# Antibody swaps against a bacterial winged helix-turn-helix regulator

The target is a bacterial transcriptional regulator of the winged helix-turn-helix family.

Target sequence: MDKNEVANIFKALGDKSRLEIISLLKEQEKCACKLLEQLNISQSTLSHHMKILADAKLIHVKKEGRWMHYSLNHELFDRLSDIAKSI

The binder is an antibody Fv, its heavy and light chains each numbered sequentially.

Starting sequences: VH: QVQLVESGPEMRKPGESLKISCKTSGYDFTAYSIAWVRQLPGKGLQWMGIILPLLSSTRYHPSVQGHVTMSTDSSLTTAYLQWSSLKASDTGIYYCARVDSTSPAPYALDSWGQGTLVTVSS VL: DIQLTQSPDSLAVSLGERATINCKSSQSLRYKNSNRYLLAWYQHKSGQPPKLLFFWATDRASGVSDRFSGSGSGTDFTLTIDNLQAEDVALYYCQHVYSNPRNFGQGTKLEIK

Folding the sequences together gives this model.
Amino acid sequence: MDKNEVANIFKALGDKSRLEIISLLKEQEKCACKLLEQLNISQSTLSHHMKILADAKLIHVKKEGRWMHYSLNHELFDRLSDIAKSI
Amino acid sequence: QVQLVESGPEMRKPGESLKISCKTSGYDFTAYSIAWVRQLPGKGLQWMGIILPLLSSTRYHPSVQGHVTMSTDSSLTTAYLQWSSLKASDTGIYYCARVDSTSPAPYALDSWGQGTLVTVSS
Amino acid sequence: DIQLTQSPDSLAVSLGERATINCKSSQSLRYKNSNRYLLAWYQHKSGQPPKLLFFWATDRASGVSDRFSGSGSGTDFTLTIDNLQAEDVALYYCQHVYSNPRNFGQGTKLEIK
């Protein structure tokens, strides 16, 4: 297990705003427009958080029309308890 | 465009080693699990296991646990299936497939390799 | 482990008629508290890799004819092929993705009568 990748995952999860973003994505993919509305934050703040989550592979990103769309990486989330146990 | 291309047919004798490959392209290799699925002669499809490249995290079907090893090389965007000691009963077709991990997570095998025929006989 | 039992093991259906393939799970495949079920269907034609037909039991994959439909809930699922065509001759498999191992059903062979 790559300790650098594990560290990146926990660093990405170690933020209240990013945990809230994850909660909003739990049931369905959402566009950046919807996340901005629900979180009441700036576009630059959202982009910062989404880059951290995407770099840790916690989310999938795609462009549809003029908006970015985000979804959880469920295979990675299914493995989180195992990752925590193996520390 | 998502693409999985497997290595060519293999012929071996029992007791020999083998490593087959699944070269991927068109997506973020480390973020999706790769499943291995085989079809033995006269049998249906059998799920053998999955590997998530980001963590090298594997799950094996109990019937192949300890007999095969799944691995990846992220620099080559390639998944591997290998045996240290083949058996005649390993003869069959071996597929790799990408596991859809998006929300809402269907987990279905949405893209498949063309299959690798492995023949093990004396 | 979750077992999937398909019925029938094989069937022959006349061109233009309806084929029905059943898949029964040894336990519920319900995803959390939703109305969605962690079951997929695949078509496997001779000389080709398997092809995804449905996920979430009912959601058609891209490029799959609207003659195909997936239905069911809980433990009982059905793949239906209307207006059967010669190109539909294949083996059909259900697969659960509820837990590991993510087993397939034993398969159903579909032929033209």

Binder residues below are marked heavy or light, and unmarked ones are the target's. The site includes a helical surface running from H74 to I83, the strand residue H60, and the loop residues K57 and N73.

All structures and binding effects here are computed, not measured. Each trial alters the parent sequence, meaning the best design so far, and is compared with it.

## 1. Light Y31N

Light Y31, in CDR-L1, only grazes H74. Would you keep light Y31N or drop it?

Drop it; predicted binding suffers. The variant has no dependable placement on the target. So faint a contact hardly explains the loss, though the ring may help support its loop.

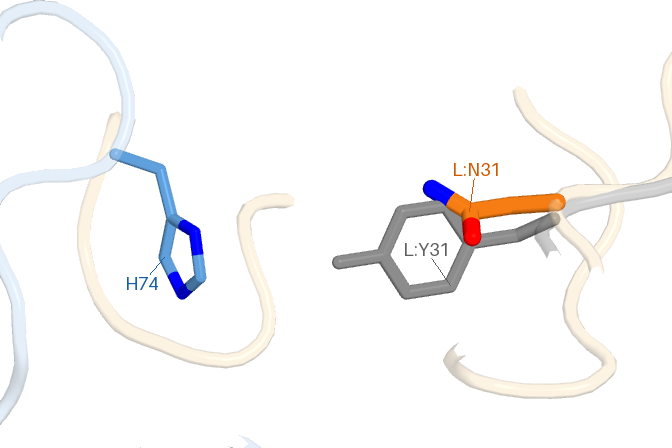
Light Y31N near H74, with the old side chain gray, the new one orange and target residues blue. In every panel, a dashed line is a polar contact in that particular model; only those that persist from model to model count as bonds in the text.

## 2. Heavy S101L

Heavy S101, in CDR-H3, hydrogen-bonds to H60 and N73, shares a backbone hydrogen bond with H74, and rests against E75. Is heavy S101L predicted to be the better binder?

No, it is predicted far worse, and its position on the target becomes uncertain. Leucine lacks the hydroxyl and probably crowds this polar spot.

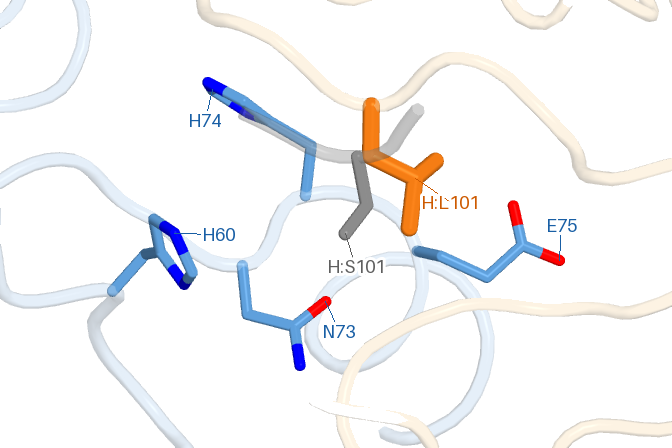
Heavy S101L with H60, N73, H74 and E75.

## 3. Heavy Y107E and light R102F

Heavy Y107 lies against H74, E75 and D78, hydrogen-bonding to the last, while light R102 forms a salt bridge with E75. In which direction do heavy Y107E and light R102F push predicted binding?

Sharply downward, with no convincing complex. Adding a negative charge and removing a positive one both seem ill suited to an acidic patch, but their effects cannot be separated.

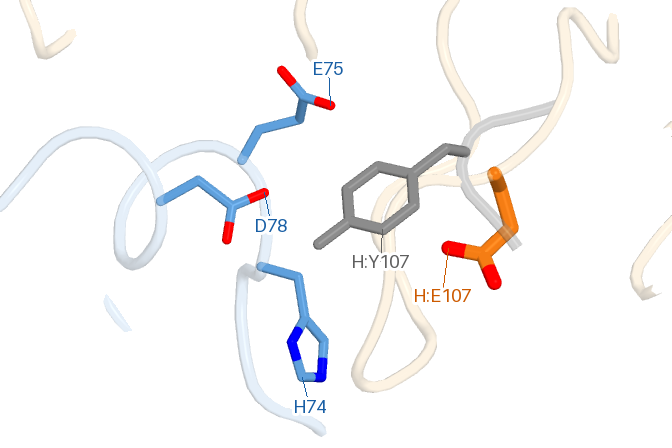
Heavy Y107E, laid onto the parent's pose, with H74, E75 and D78.

## 4. Heavy Y32G and light R102Q

Heavy Y32 sits against H60 and hydrogen-bonds to it, and light R102 pairs with E75. Does a variant with heavy Y32G and light R102Q gain or lose affinity?

It loses a great deal of predicted affinity and finds no reliable fit. Glycine removes the ring and glutamine removes the charge; either could be responsible.

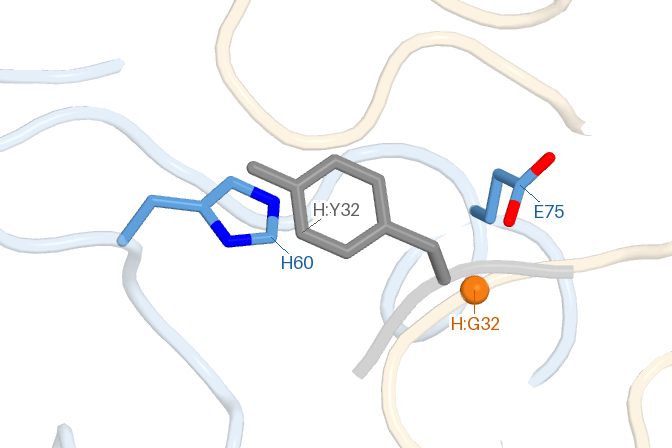
Heavy Y32G with H60 and E75.

## 5. Heavy I50K and heavy L54V

In CDR-H2, heavy I50 brushes E75 and R79, while heavy L54 contacts E5, K57 and L76. Would you keep heavy I50K with heavy L54V, or drop them?

Keep them; predicted binding improves, and both enter the parent sequence. The lysine lies against E75 and forms a salt bridge with it. The valine retains E5 and K57 but gives up L76, and heavy L52 loses touch with R79. The new charge pair is a plausible cause, although neither swap is tested alone.

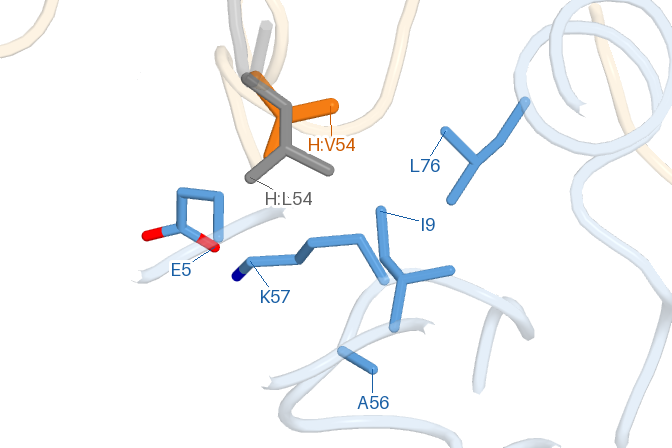
Heavy L54V with E5, I9, A56, K57 and L76.

## 6. Heavy S101W and heavy Y107F

Heavy S101 bonds to H60, N73 and H74, and heavy Y107 to D78. Is the variant with heavy S101W and heavy Y107F predicted to bind better?

No, far worse, and it cannot be placed with confidence. Both hydroxyls disappear. Given trial 2, the bulky tryptophan could be enough to explain this, so little is learned about the phenylalanine.

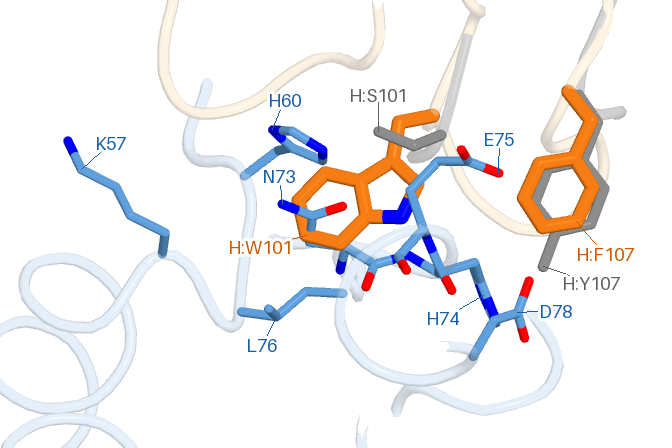
Heavy S101W and heavy Y107F, laid onto the parent's pose, with H60, N73, H74, E75 and D78.

## 7. Heavy S103N

Heavy S103, in CDR-H3, touches Q28 and hydrogen-bonds to H74. Which way does heavy S103N push predicted binding?

Downward, so the serine stays. Asparagine keeps both contacts, adds hydrogen bonds to the backbone of L25, K26 and L72, and meets E29 and S71. These additions do not explain the decline; perhaps fitting the larger amide strains the loop.

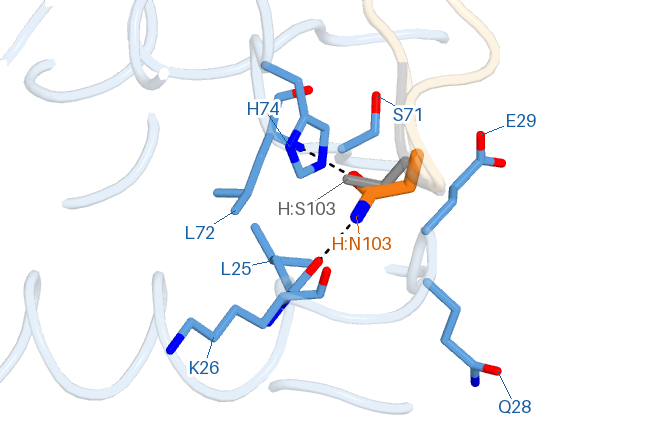
Heavy S103N with L25, K26, Q28, E29, S71, L72 and H74.

## 8. Heavy P106R

Heavy P106, in CDR-H3, has no lasting contact with the target. Does heavy P106R gain or lose affinity?

It gains predicted affinity and joins the parent sequence. The arginine makes no stable contact either. Heavy P104 now meets H74, while heavy S33 and heavy V99 lose their packing against E75, and heavy L52 against L76. The benefit may be indirect, through loop shape or extra positive charge near an acidic surface.

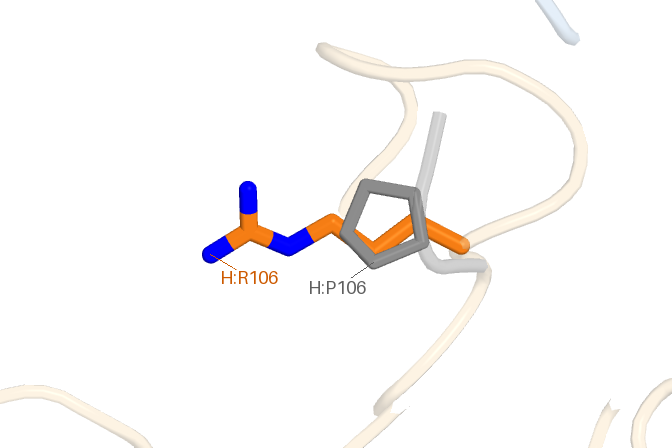
Heavy P106R, with no target residue close enough to draw.

## 9. Heavy D28H and heavy L55F

Heavy D28, in CDR-H1, forms a salt bridge with K57, and heavy L55 nestles against M1, L76, R79 and I83. Would you keep or drop heavy D28H with heavy L55F?

Drop them; predicted binding suffers badly, and no trustworthy arrangement emerges. Histidine removes the negative partner for K57, and phenylalanine may fit poorly where leucine sat. The blame cannot be divided.

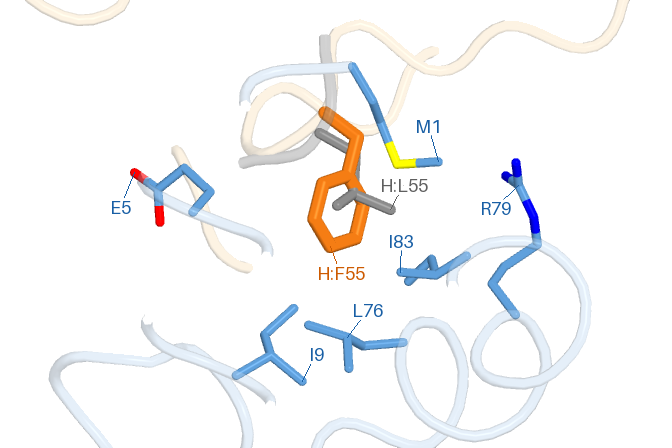
Heavy L55F with M1, E5, I9, L76, R79 and I83.

## 10. Heavy K50I and light N100Y

Heavy K50 pairs with E75 but also lies near the positive R79. Light N100, in CDR-L3, makes no regular contact. Do heavy K50I and light N100Y give a better predicted binder?

No, a worse one. The restored isoleucine only skims E75 and R79, while the tyrosine hydrogen-bonds to both. Heavy L52 regains L76 and R79, and light R102 recovers a salt bridge to E75 that had lapsed. Losing the lysine's charge may outweigh all this, and the parent sequence stands.

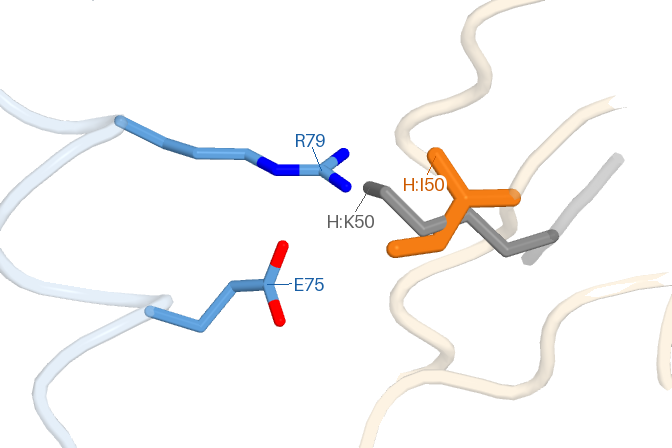
Heavy K50I with E75 and R79.

## 11. Heavy S101Y

Heavy S101 still holds its place among H60, N73, H74 and E75. In which direction does heavy S101Y move predicted binding?

Steeply downward, leaving the binding geometry unresolved. Tyrosine has a hydroxyl, but carries it far from the backbone on a large ring. Together with leucine and tryptophan, it suggests that this position has little spare room.

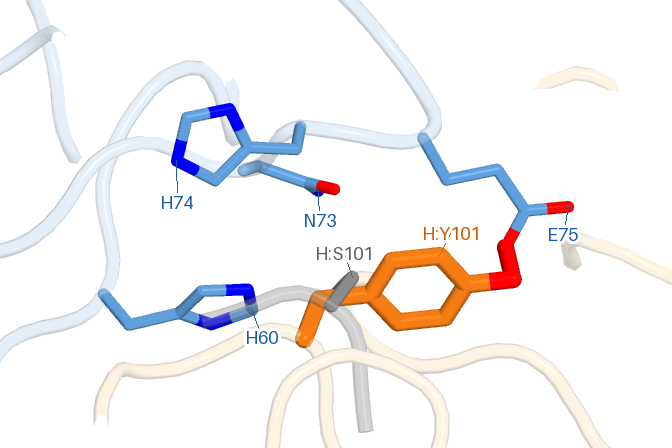
Heavy S101Y with H60, N73, H74 and E75.

## 12. Light L38Y and light Y98K

Neither light L38, in CDR-L1, nor light Y98, in CDR-L3, consistently touches the target. Do light L38Y and light Y98K gain or lose affinity?

They gain predicted affinity, and both are carried forward. Neither new residue holds a target contact, but light K32 forms a salt bridge with E27, heavy L52 meets L76, and heavy Y107 settles against H74. Heavy L55 loses R79. The pair may work by repositioning neighbouring loops.

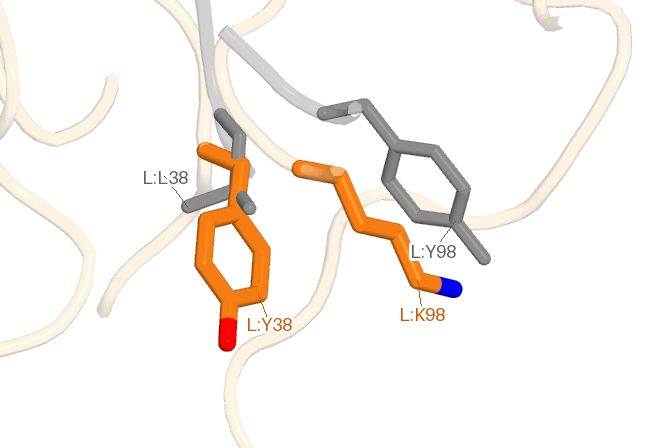
Light L38Y and light Y98K, with no target residue near enough to show.

## 13. Light S99T and light N100Y

Light S99 and light N100 both lack persistent target contacts. Would you keep or drop light S99T with light N100Y?

Either way; predicted binding hardly shifts, so the parent sequence is retained. The threonine stays off the target and the tyrosine just grazes E75. Heavy R59 loses both its salt bridge with D82 and its unfavorable closeness to R79, which may roughly cancel.

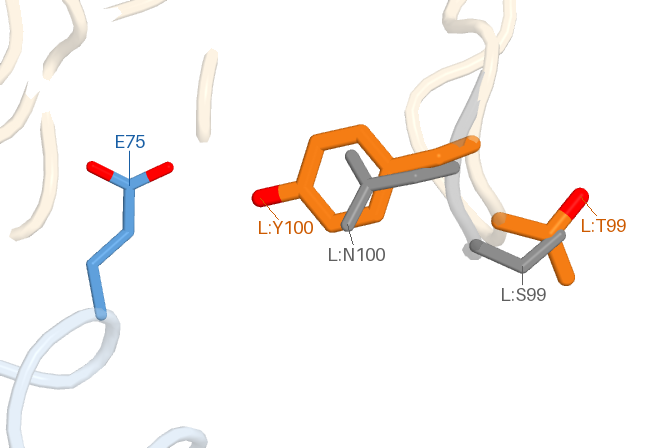
Light S99T and light N100Y with E75.

## 14. Heavy T30R

Heavy T30, in CDR-H1, hydrogen-bonds to K57. Is heavy T30R predicted to be the better binder?

Yes, and it becomes the parent sequence. The arginine lies along K57 and reaches E5 to form a salt bridge. That pairing apparently outweighs both the lost hydrogen bond and the like charge of K57 nearby.

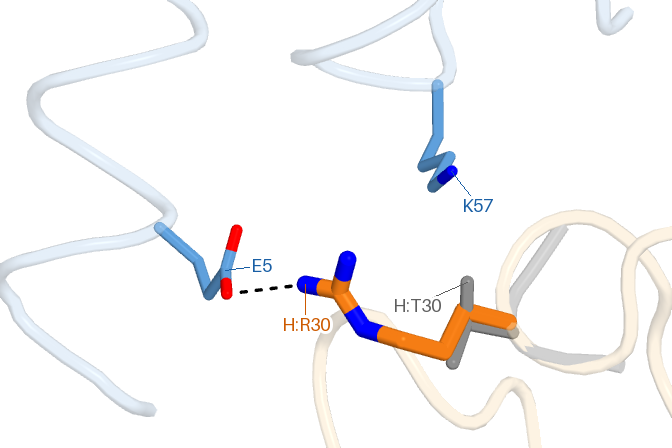
Heavy T30R with E5 and K57.

## 15. Heavy D28N and heavy Y32N

Heavy D28 pairs with K57, and heavy Y32 lies against H60 with a hydrogen bond. Which way do heavy D28N and heavy Y32N push predicted binding?

Far downward, with no clear way of sitting on the target. Asparagine is polar, but supplies neither the aspartate's charge nor the tyrosine's reach and flat surface. Either loss may matter.

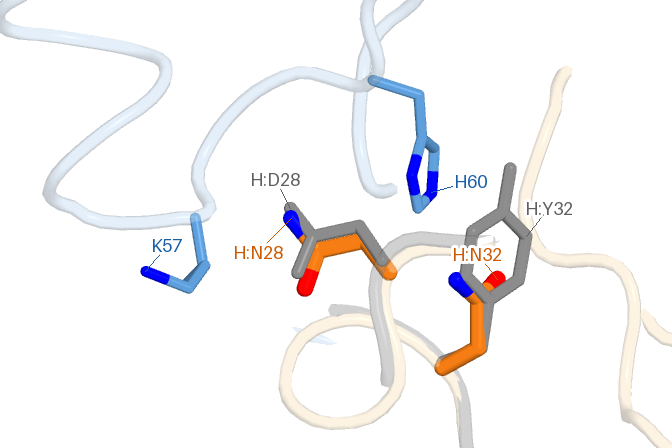
Heavy D28N and heavy Y32N with K57 and H60.

## 16. Heavy L55S

Heavy L55 covers the hydrophobic trio M1, L76 and I83. Does heavy L55S gain or lose affinity?

It loses predicted affinity, so the leucine remains. Serine touches only M1, and is probably too short and polar to cover the rest of the patch.

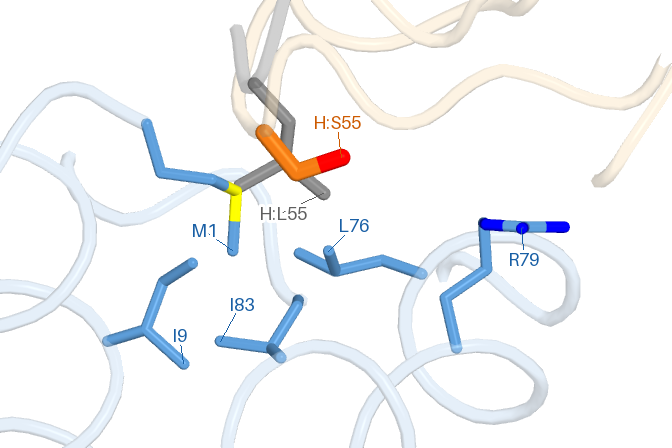
Heavy L55S with M1, I9, L76, R79 and I83.

## 17. Heavy R30I and heavy L55R

Heavy R30 bridges to E5 and lies along K57, while heavy L55 contacts M1, L76 and I83. Would you keep or drop heavy R30I with heavy L55R?

Drop them; predicted binding suffers greatly. The isoleucine keeps K57 but loses the salt bridge. The new arginine reaches M1 and I83 but not L76, which heavy L52 also loses. A broken charge pair and a charge on a greasy surface could both contribute.

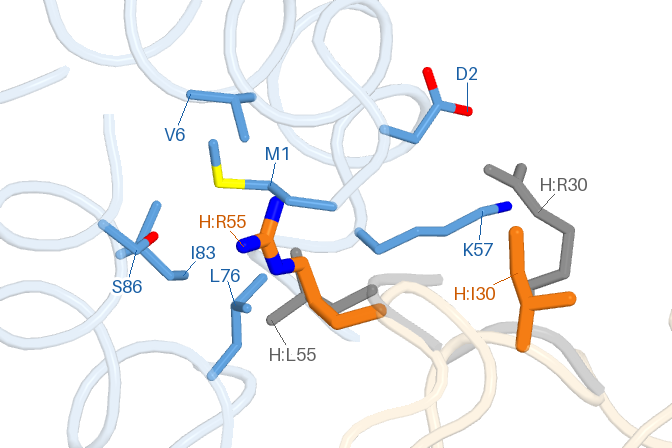
Heavy R30I and heavy L55R with M1, D2, V6, K57, L76 and I83.

## 18. Heavy S57K and heavy Y107A

Heavy S57 hydrogen-bonds to R79, while heavy Y107 rests on H74 and E75 and bonds to D78. Do heavy S57K and heavy Y107A make a better predicted binder?

No, a far worse one. Neither replacement keeps a target contact. Light K32 and light R102 lose their salt bridges, heavy L52 leaves L76, and heavy K50 sits close to the like-charged R79. Removing the ring and offering R79 a positive neighbour may together loosen the interface.

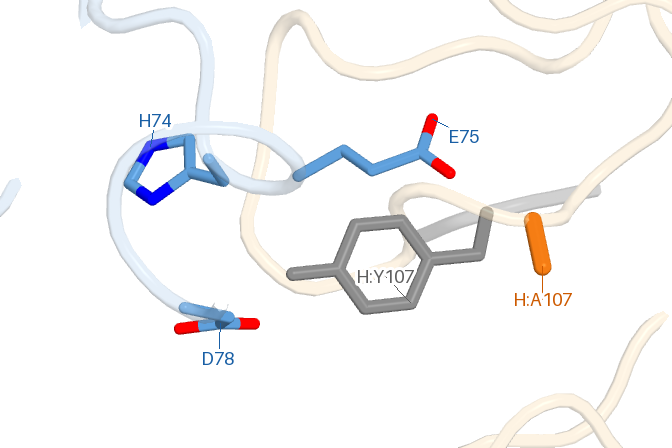
Heavy Y107A with H74, E75 and D78.

## The resulting design

The best design is that of trial 14, carrying heavy T30R, I50K, L54V and P106R, plus light L38Y and Y98K. It is predicted to bind far better than the start, with moderate confidence in its modelled interface.

Final sequences: VH: QVQLVESGPEMRKPGESLKISCKTSGYDFRAYSIAWVRQLPGKGLQWMGKILPVLSSTRYHPSVQGHVTMSTDSSLTTAYLQWSSLKASDTGIYYCARVDSTSPARYALDSWGQGTLVTVSS VL: DIQLTQSPDSLAVSLGERATINCKSSQSLRYKNSNRYYLAWYQHKSGQPPKLLFFWATDRASGVSDRFSGSGSGTDFTLTIDNLQAEDVALYYCQHVKSNPRNFGQGTKLEIK

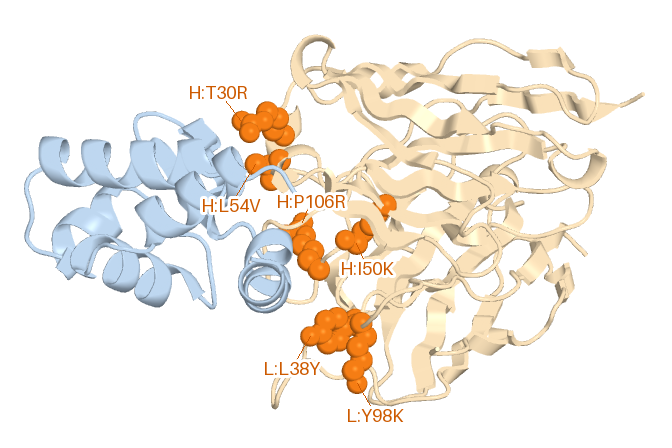
The whole final complex, with the target pale blue, the binder pale orange and side chains that differ from the start as orange spheres.

## What does this target want from a binder?

The predictions favor a small, polar serine at heavy 101, bonding among H60, N73 and H74, and a hydrophobic leucine at heavy 55, covering M1, L76 and I83. They also favor positive partners for the target's glutamates: heavy R30 for E5, heavy K50 and light R102 for E75, and light K32 for E27. Of these, only heavy R30 is tested alone.

Heavy D28 against K57, heavy Y32 against H60, and heavy Y107 against H74, E75 and D78 look worth preserving, though the evidence comes from paired swaps. Positions without direct contacts, such as heavy 106, can also improve predicted binding.

The predictions argue against bulk at heavy 101, polar or charged residues at heavy 55, asparagine at heavy 103 or light 31, and removing positive charge near E75. Extra hydrogen bonds alone do not ensure a better predicted binder.